Reading the interface of a minibinder against a DUF2383 protein

The starting design is a 64-residue helical minibinder that lays its first two helices against a DUF2383 domain-containing protein from Frateuria aurantia. Nothing here is measured in a lab: structures and outcomes alike are computed predictions.

Target: MNGTTTADLAERDTFNANSASPRHACAPWMEESVVARAPNQLINDLIRYGIDDRDLYGVAADKVREPGLRQVLHENCLALAAVVTDLQNLVRASGARPARHGTLRGWIQRQLGAWLARRGGGDHVWIDLLAQSEAGYRHMFESGLDHMPQEVRPVLQRQQPRLRELQADMCSLSQGERARH

Starting binder: MSDDDDDDDDEERRRRRYRRYFRVFLAYLAQGGEPSPYFVRYLLRNLRRNGLRDEYDEIARLVR

Predicted structure:
């Protein structure tokens, strides 16, 4: 009998455990705790990326030179801040702590945007980044909504017209069809 | 309150928004600013979409 039995082979075939045995994940004792935290984790992801998007508008508004562009971007920053606040209140109402900070990726994106704009890209760099970011956030938001329990969906659904308006605004500024909408 | 009232409020909100941008744009031109093509196109499109024809015509005249 070899000491390198099926245990070693099973370790090499970790794909069999990629779902971590459904029987353990579905244990009745964990159902209520897992369900309650799964929706809040997904909402907190939407908050983190929403903060990234909000902060991108804020930095862009600070950097663009044209006053009309600055006003548009500032007002869009405030509109997205309201979305983030409503999501944070939803998490808070459930008894969990809402996310308060964006992601490292978002911070890096803002630094890259500033660098590119200084190297001759100008205001167009910010408009293109925001059009991409807004389209990505809206897609993430709508995909996340499909996975939400019925009791939280109305709060998220109220944000959809706000996000559609932000995306349409950035598409109008960017000239491109990158967002398709 | 009716659905018609909500639609009218949203339309008036959008008109106020683009009138505000129109005034900012005029102030910029009055100070000798050079408008970007991106903002001119954006403003004209949204003035038109929101029925602000007098404002649209004024911008179109100024940027010829």
């Amino acid at each position: 009998m070899n000491g390198t039995t099926t245990a070693d082979l099973a370790e090499r075939d970790t794909f069999n455990a990629n779902s971590a045995s459904p029987r353990h994940a579905c244990a009745p004792w964990m159902e209520e705790s897992v369900v309650a935290r799964a929706p809040n984790q997904l909402i907190n992801d939407l908050i983190r990326y929403g903060i990234d998007d909000r902060d991108l508008y804020g930095v862009a508004a600070d950097k663009v030179r044209e006053p009309g562009l600055r006003q548009v971007l500032h007002e869009n920053c405030l509109a997205l801040a309201a979305v983030v606040t409503d999501l944070q209140n939803l998490v808070r109402a459930s008894g969990a702590r809402p996310a308060r900070h964006g992601t490292l990726r978002g911070w890096i994106q803002r630094q890259l945007g500033a660098w590119l704009a200084r190297r001759g890209g100008g205001d167009h760099v910010w408009i293109d980044l925001l059009a991409q970011s807004e389209a990505g956030y809206r897609h993430m938001f709508e995909s996340g909504l499909d996975h939400m329990p019925q009791e939280v969906r109305p709060v998220l659904q109220r944000q959809q017209p706000r996000l559609r308006e932000l995306q349409a605004d950035m598409c109008s500024l960017s000239q491109g069809e990158r967002a398709r909408h | 309150m009716s659905d018609d009232d909500d639609d009218d409020d949203d339309e008036e909100r959008r008109r106020r928004r683009y009138r505000r941008y129109f005034r900012v744009f005029l102030a910029y031109l009055a100070q000798g600013g050079e408008p970007s093509p991106y903002f001119v196109r954006y403003l004209l499109r949204n003035l038109r979409r929101n029925g602000l024809r007098d404002e649209y015509d004024e911008i179109a005249r100024l940027v010829r």

Residues numbered above 64 belong to the target, and all others mentioned belong to the binder. On helix 1, R13, R17 and R20 form salt bridges with E165, D169 and E75, respectively. Y21 lies across Q71, V72 and E75, while V24 and Y28 cover P67. In the connecting loop, S36 hydrogen-bonds to E66. Helix 2 puts Y38 against H124, F39 against E66, G68 and L69, and Y42 against V72, D169, S172 and L173. Each mutant is compared with its parent, the best design up to that point.

The Y28F, F39L mutant is predicted to associate with the target less readily than the parent. F28, on helix 1, keeps the tyrosine's packing against E66 and P67. L39, on helix 2, still meets E66 and G68 but no longer reaches L69. That lost hydrophobic contact is the likelier cause, though the missing hydroxyl at 28 could contribute. Neither substitution is kept.

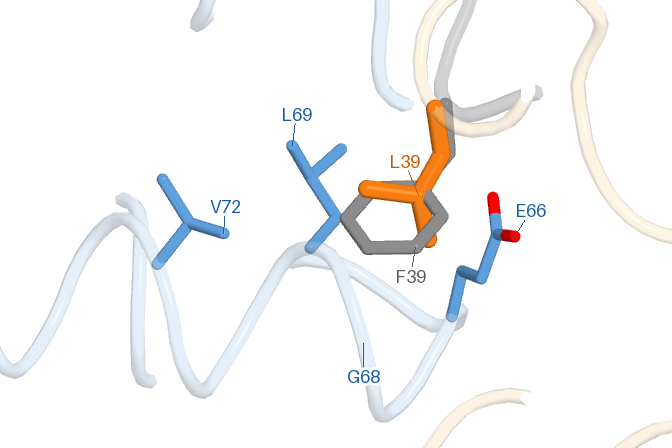
F39L beside target E66, G68, L69 and V72, with the old side chain gray, the new one orange and target residues blue. Only one of the repeated predictions is pictured each time, with dashes for its possible hydrogen bonds; some don't hold up in repeat predictions, and the text doesn't count them.

With R14V and Y28R, both on helix 1, the modelled binder seems to bind far less strongly than the parent. R14 only grazes E165, whereas Y28 rests on E66 and P67. An arginine near E66 sounds attractive, but the mutant has no reliable placement on the target, so there are no new contacts to interpret. Losing the ring is one plausible explanation, and the parent stays.

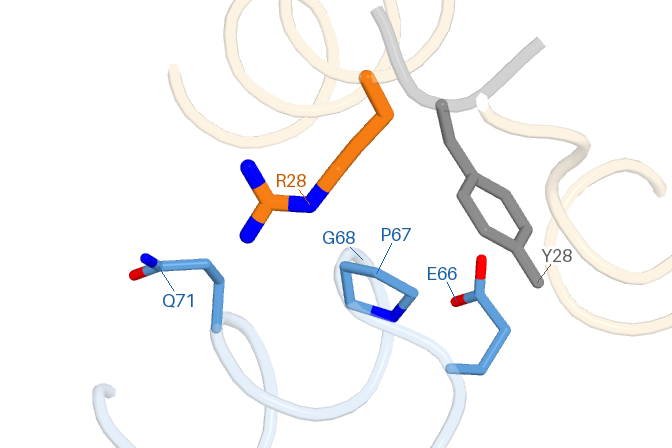
Y28R near target E66, P67, G68 and Q71.

After R20Q and R41Y, the binder is expected to hold on more loosely than the parent does. Neutral Q20 gives up the salt bridge to E75 and only brushes Q71. On helix 2, R41 hardly reaches Q175, while Y41 hydrogen-bonds to it and packs against Q175 and G176. The lost charge pair apparently outweighs whatever the ring adds, and this mutant is dropped.

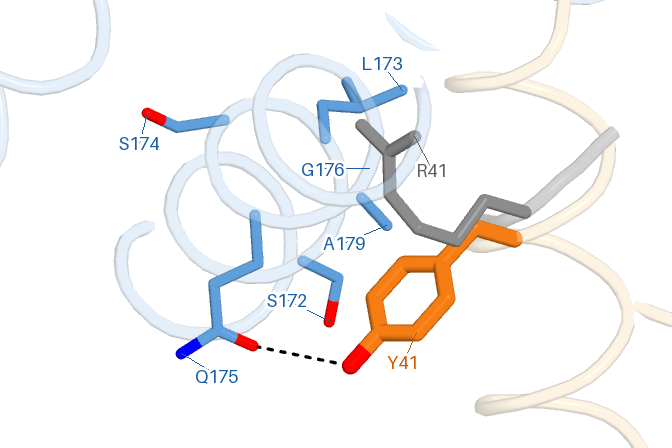
R41Y beside the target stretch from S172 to G176, and A179.

Taken together, R17K and R45K appear binding-neutral in the prediction. R17 hydrogen-bonds to N76 and pairs with D169, while K17 trades N76 for a second salt bridge, to E165. On helix 2, K45 loses the arginine's hydrogen bonds to S172. Both positions stay positive, and the small changes may cancel or simply matter little. The parent is unchanged.

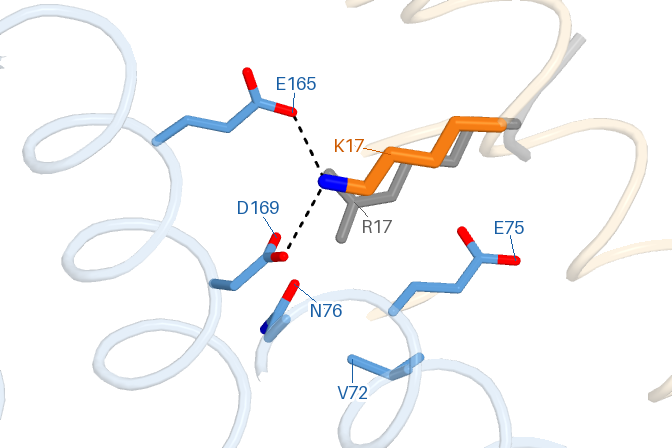
R17K among target E75, N76, E165 and D169.

As a result of R41Y and I59A, predicted affinity is gained. Y41 again packs on Q175 and G176, this time with R20 intact, although R45 loses a hydrogen bond to S172. Glycine has no side chain, so G176 leaves backbone surface for a flat ring to cover. Position 59, on helix 3, makes no consistent target contact as either residue. That points to Y41, but an indirect effect of A59 remains possible. Both go into the new parent.

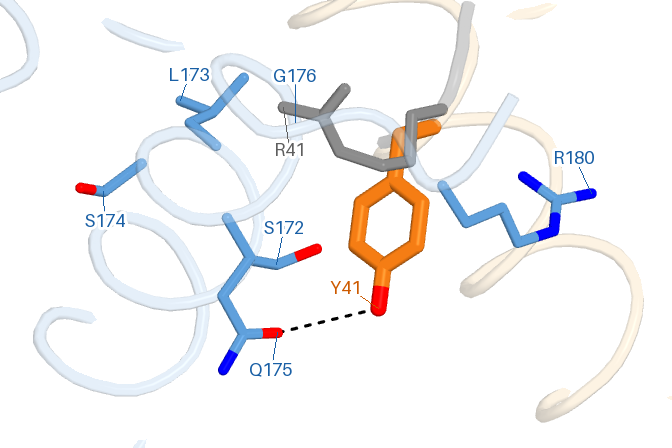
R41Y with target S172, Q175, G176 and R180.

Y28E with Y38E is a large predicted setback. E28 still touches P67, but it replaces the ring's packing on E66 with a negative charge next to that glutamate. Y38 packs on H124 and E177, and E38 keeps both, adding a hydrogen bond to H124 and contact with I127. Repulsion from E66 probably hurts, and an acid beside E177 may too. Both are discarded.

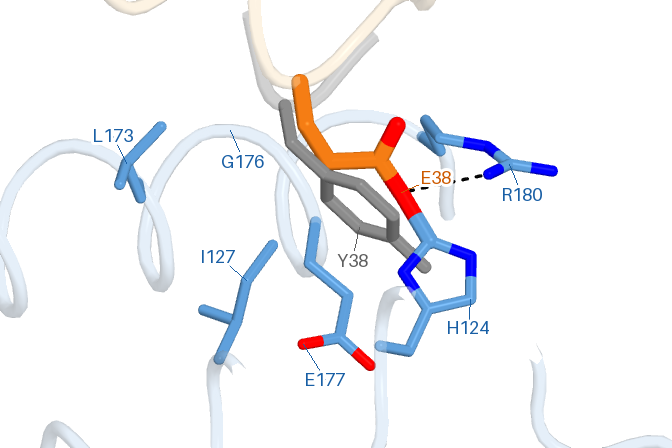
Y38E among target H124, I127, L173 and E177.

The R17K, R45F mutant is computed to associate more readily than the parent. K17 bridges E165 and D169, where the parent's arginine engages E75, N76 and D169. F45 exchanges a hydrogen bond to Q175 for packing on S172, and R14 now rests against E165. Since R17K was neutral alongside R45K, the phenylalanine may be the difference, but the parent has also changed since then. This pair is carried forward.

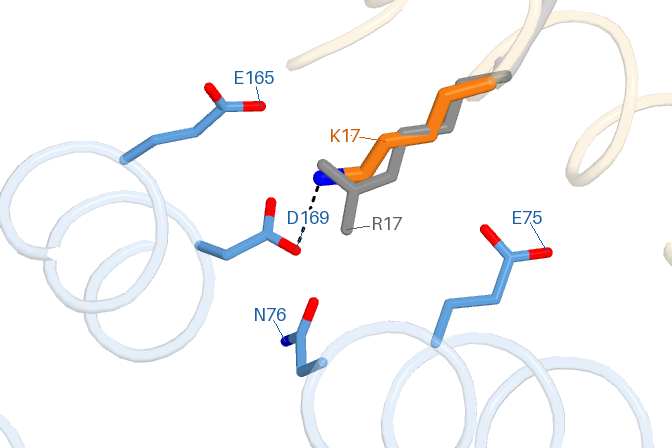
R17K with target E75, N76, E165 and D169.

With Y38N and Y42M on helix 2, the binder looks set to bind more strongly than the parent in the prediction. Y38 spreads over L69, H124, G176 and E177, whereas the smaller N38 packs on I127 and L173 and hydrogen-bonds to the L173 backbone. M42 retains S172 and L173 but gives up V72 and the hydrogen bond to D169.

The neighbors shift too: Y41 gains S172 and A179, while F45 and N46 lose their interactions with S172. Removing two bulky rings may let the helix settle better, with flexible, nonpolar methionine fitting against L173. Their separate contributions are unknown, and both join the parent.

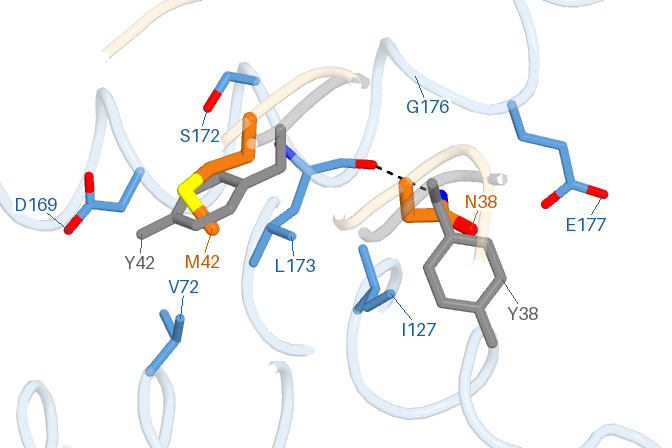
Y38N and Y42M among target V72, I127, D169, S172 and L173.

After Y28G and P37E, the modelled grip is looser than the parent's. G28 has no side chain to cover E66 and P67, and glycine also tends to destabilize helices. On helix 2, P37 packs on R180, but E37 barely reaches it and forms no salt bridge. M42 picks up V72 while F39 loses L69. Reduced packing at both substituted sites is a reasonable explanation, and neither is retained.

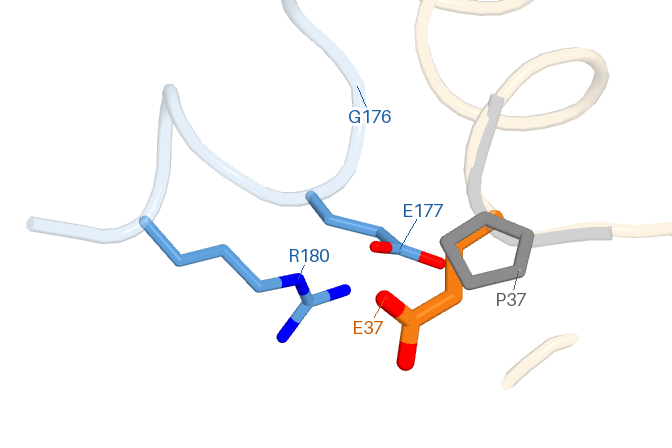
P37E near target G176, E177 and R180.

In combination, R13L and V24P appear to disfavor predicted binding. L13 cannot replace the salt bridge to E165, and K17 loses its own bridge to that residue. P24 touches G68 where the valine touched P67, and a proline here may distort helix 1. Either substitution could account for the decline, so the parent stands.

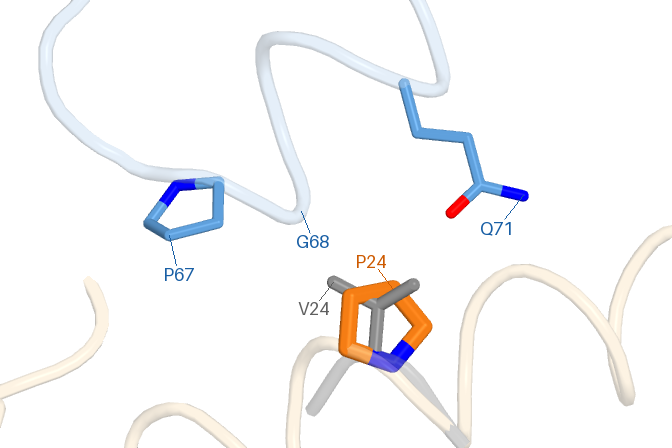
V24P beside target P67, G68 and Q71.

R20N and Y28I cost the binder some predicted affinity. N20 loses the E75 salt bridge, and I28 holds P67 without reaching E66. The disturbance spreads along helix 1: Y21 loses Q71 and its hydrogen bond to E75, V24 moves from P67 to Q71, and D10 comes near the like-charged E165. As with R20Q, a neutral amide seems a poor replacement for the charge. The pair is set aside.

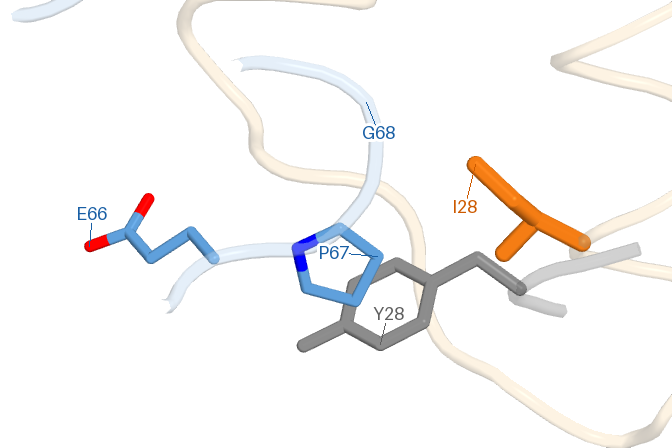
Y28I beside target E66, P67 and G68.

F39H with M42Q amounts to a major setback in the prediction. H39 keeps E66, G68 and L69 but loses V72, which F39 reaches in this parent. Q42 retains the methionine's packing on S172 and L173. Each even adds a hydrogen bond, to E66 and D169 respectively. Those bonds probably fail to repay the cost of taking polar groups out of water and placing them against leucines. Neither is adopted.

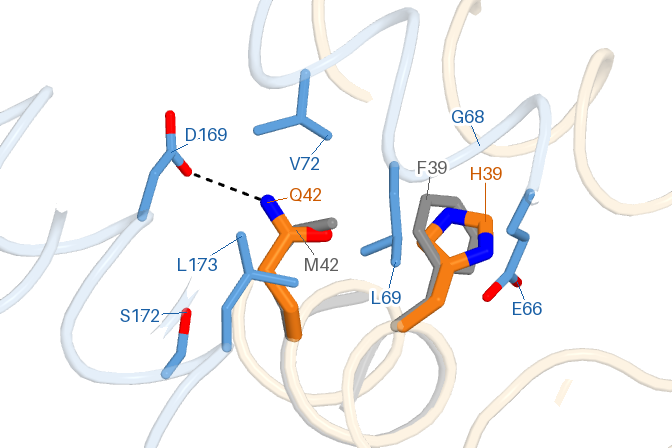
F39H and M42Q among target E66, L69, V72, D169 and L173.

The M42K, F45I mutant is predicted to associate far less readily than the parent. M42 lies on S172 and L173, while F45 only skims S172. No dependable bound arrangement emerges for the mutant, so its contacts cannot explain the result. A charge against L173 is the natural suspect, though I45 cannot be cleared. The parent remains.

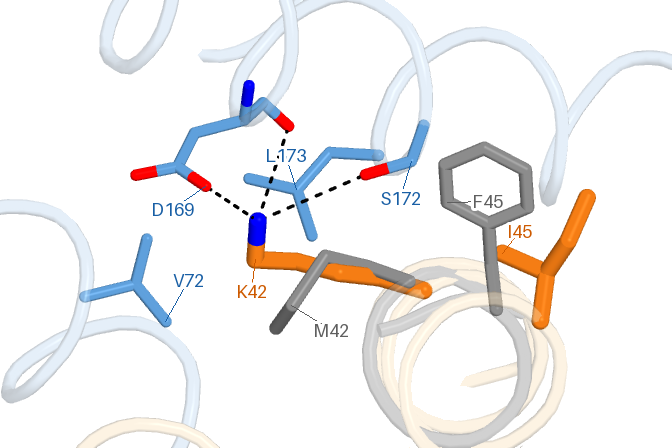
M42K and F45I near target V72, D169, S172 and L173.

With V40Y and N46K on helix 2, predicted binding seems about as strong as the parent's. V40 barely meets R180, and Y40 finds no steady partner. K46 turns a marginal contact with D169 into a salt bridge, but N38 loses packing on L173 and Y41 trades S172 for R180. The bridge may be offset, or add little because K17 already pairs with D169. These substitutions are not kept.

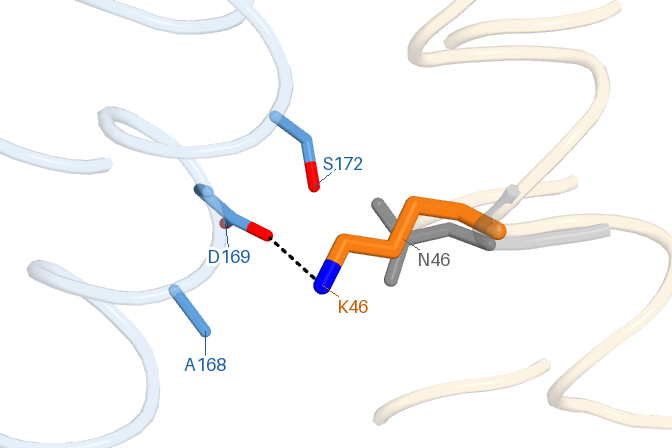
N46K beside target A168, D169 and S172.

After P37N and F39A, the binder is expected to hold on much more loosely than the parent does. N37 all but loses R180, and A39 keeps only L69 of the phenylalanine's four partners. Farther away, R13 loses its bridge to E165 and Y21 its hydrogen bond to E75, though K17 gains one to N76. Removing the large ring may unseat the whole interface, and the mutant is dropped.

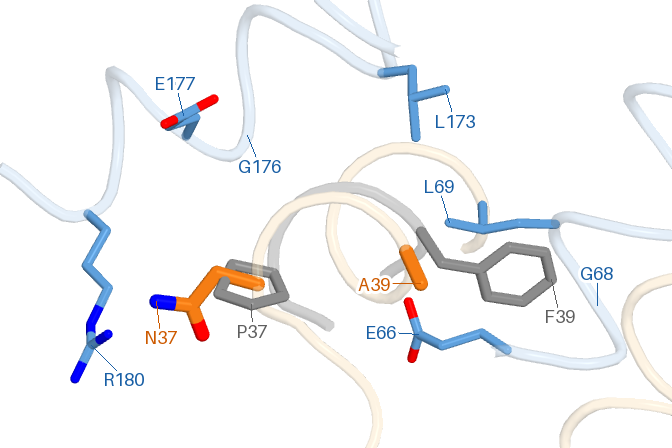
F39A and P37N with target E66, G68, L69 and R180.

Taken as a pair, P37Y and F39N are predicted to disfavor binding. Y37 preserves the packing on R180. N39 hydrogen-bonds to E66 and touches G68 but abandons L69 and V72, while M42 extends to V72 and D169. Once again, a polar contact at 39 seems a poor exchange for hydrophobic packing. The parent stays.

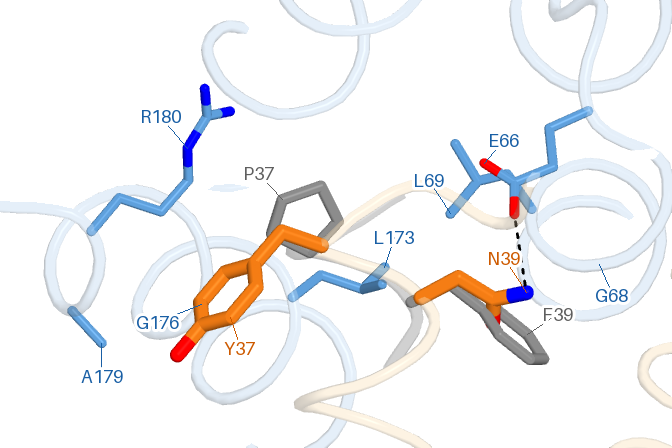
F39N and P37Y with target E66, G68, L69 and R180.

With R14K and Y18F on helix 1, computed affinity is essentially neither gained nor lost. K14 packs on E165 just as the arginine does. F18 lacks the hydroxyl that bonds Y18 to D169, suggesting that this hydrogen bond contributes little. Neither substitution is carried forward.

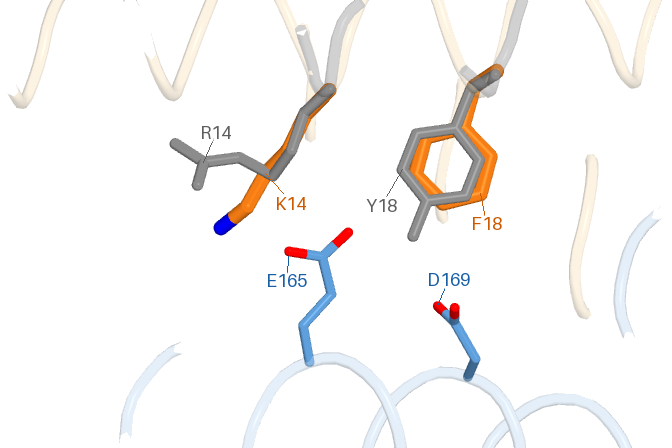
R14K and Y18F beside target E165 and D169.

The best design overall carries R17K, Y38N, R41Y, Y42M, R45F and I59A. It is predicted to bind far better than the start, with a confidently modelled interface.

Final binder: MSDDDDDDDDEERRRRKYRRYFRVFLAYLAQGGEPSPNFVYMLLFNLRRNGLRDEYDEAARLVR

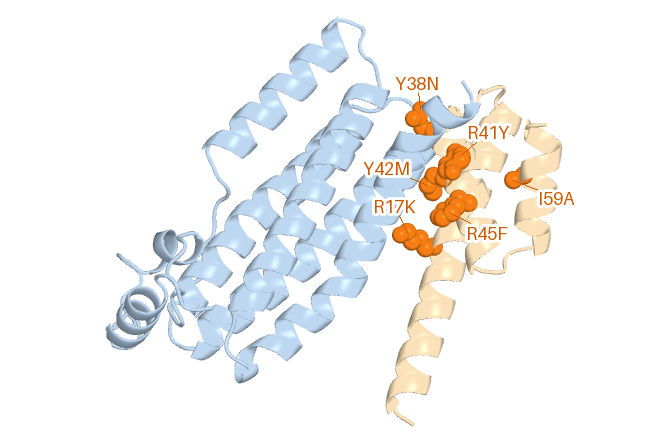
The final complex, with the target pale blue, the binder pale orange and side chains that differ from the start as orange spheres.

Since every mutant pairs two substitutions, preferences at single positions are inferences. The predictions favor a positive face on helix 1, with R13, K17 and R20 meeting the target's acidic E165, D169 and E75, and Y21 lying alongside. They favor aromatic rings on the patch around P67 and L69: tyrosine at 28 and phenylalanine at 39, with V24 and the S36 hydrogen bonds nearby. Around L173 and G176, they favor a small amide at 38, tyrosine at 41 and nonpolar methionine at 42.

They argue against neutralizing 13 or 20, placing an acid beside E66, putting glycine or proline within helix 1, shrinking F39, or making 39 or 42 strongly polar. Positions 14, 18, 40 and 46 look more tolerant, and extra hydrogen bonds or salt bridges seem no substitute for well-fitted hydrophobic packing.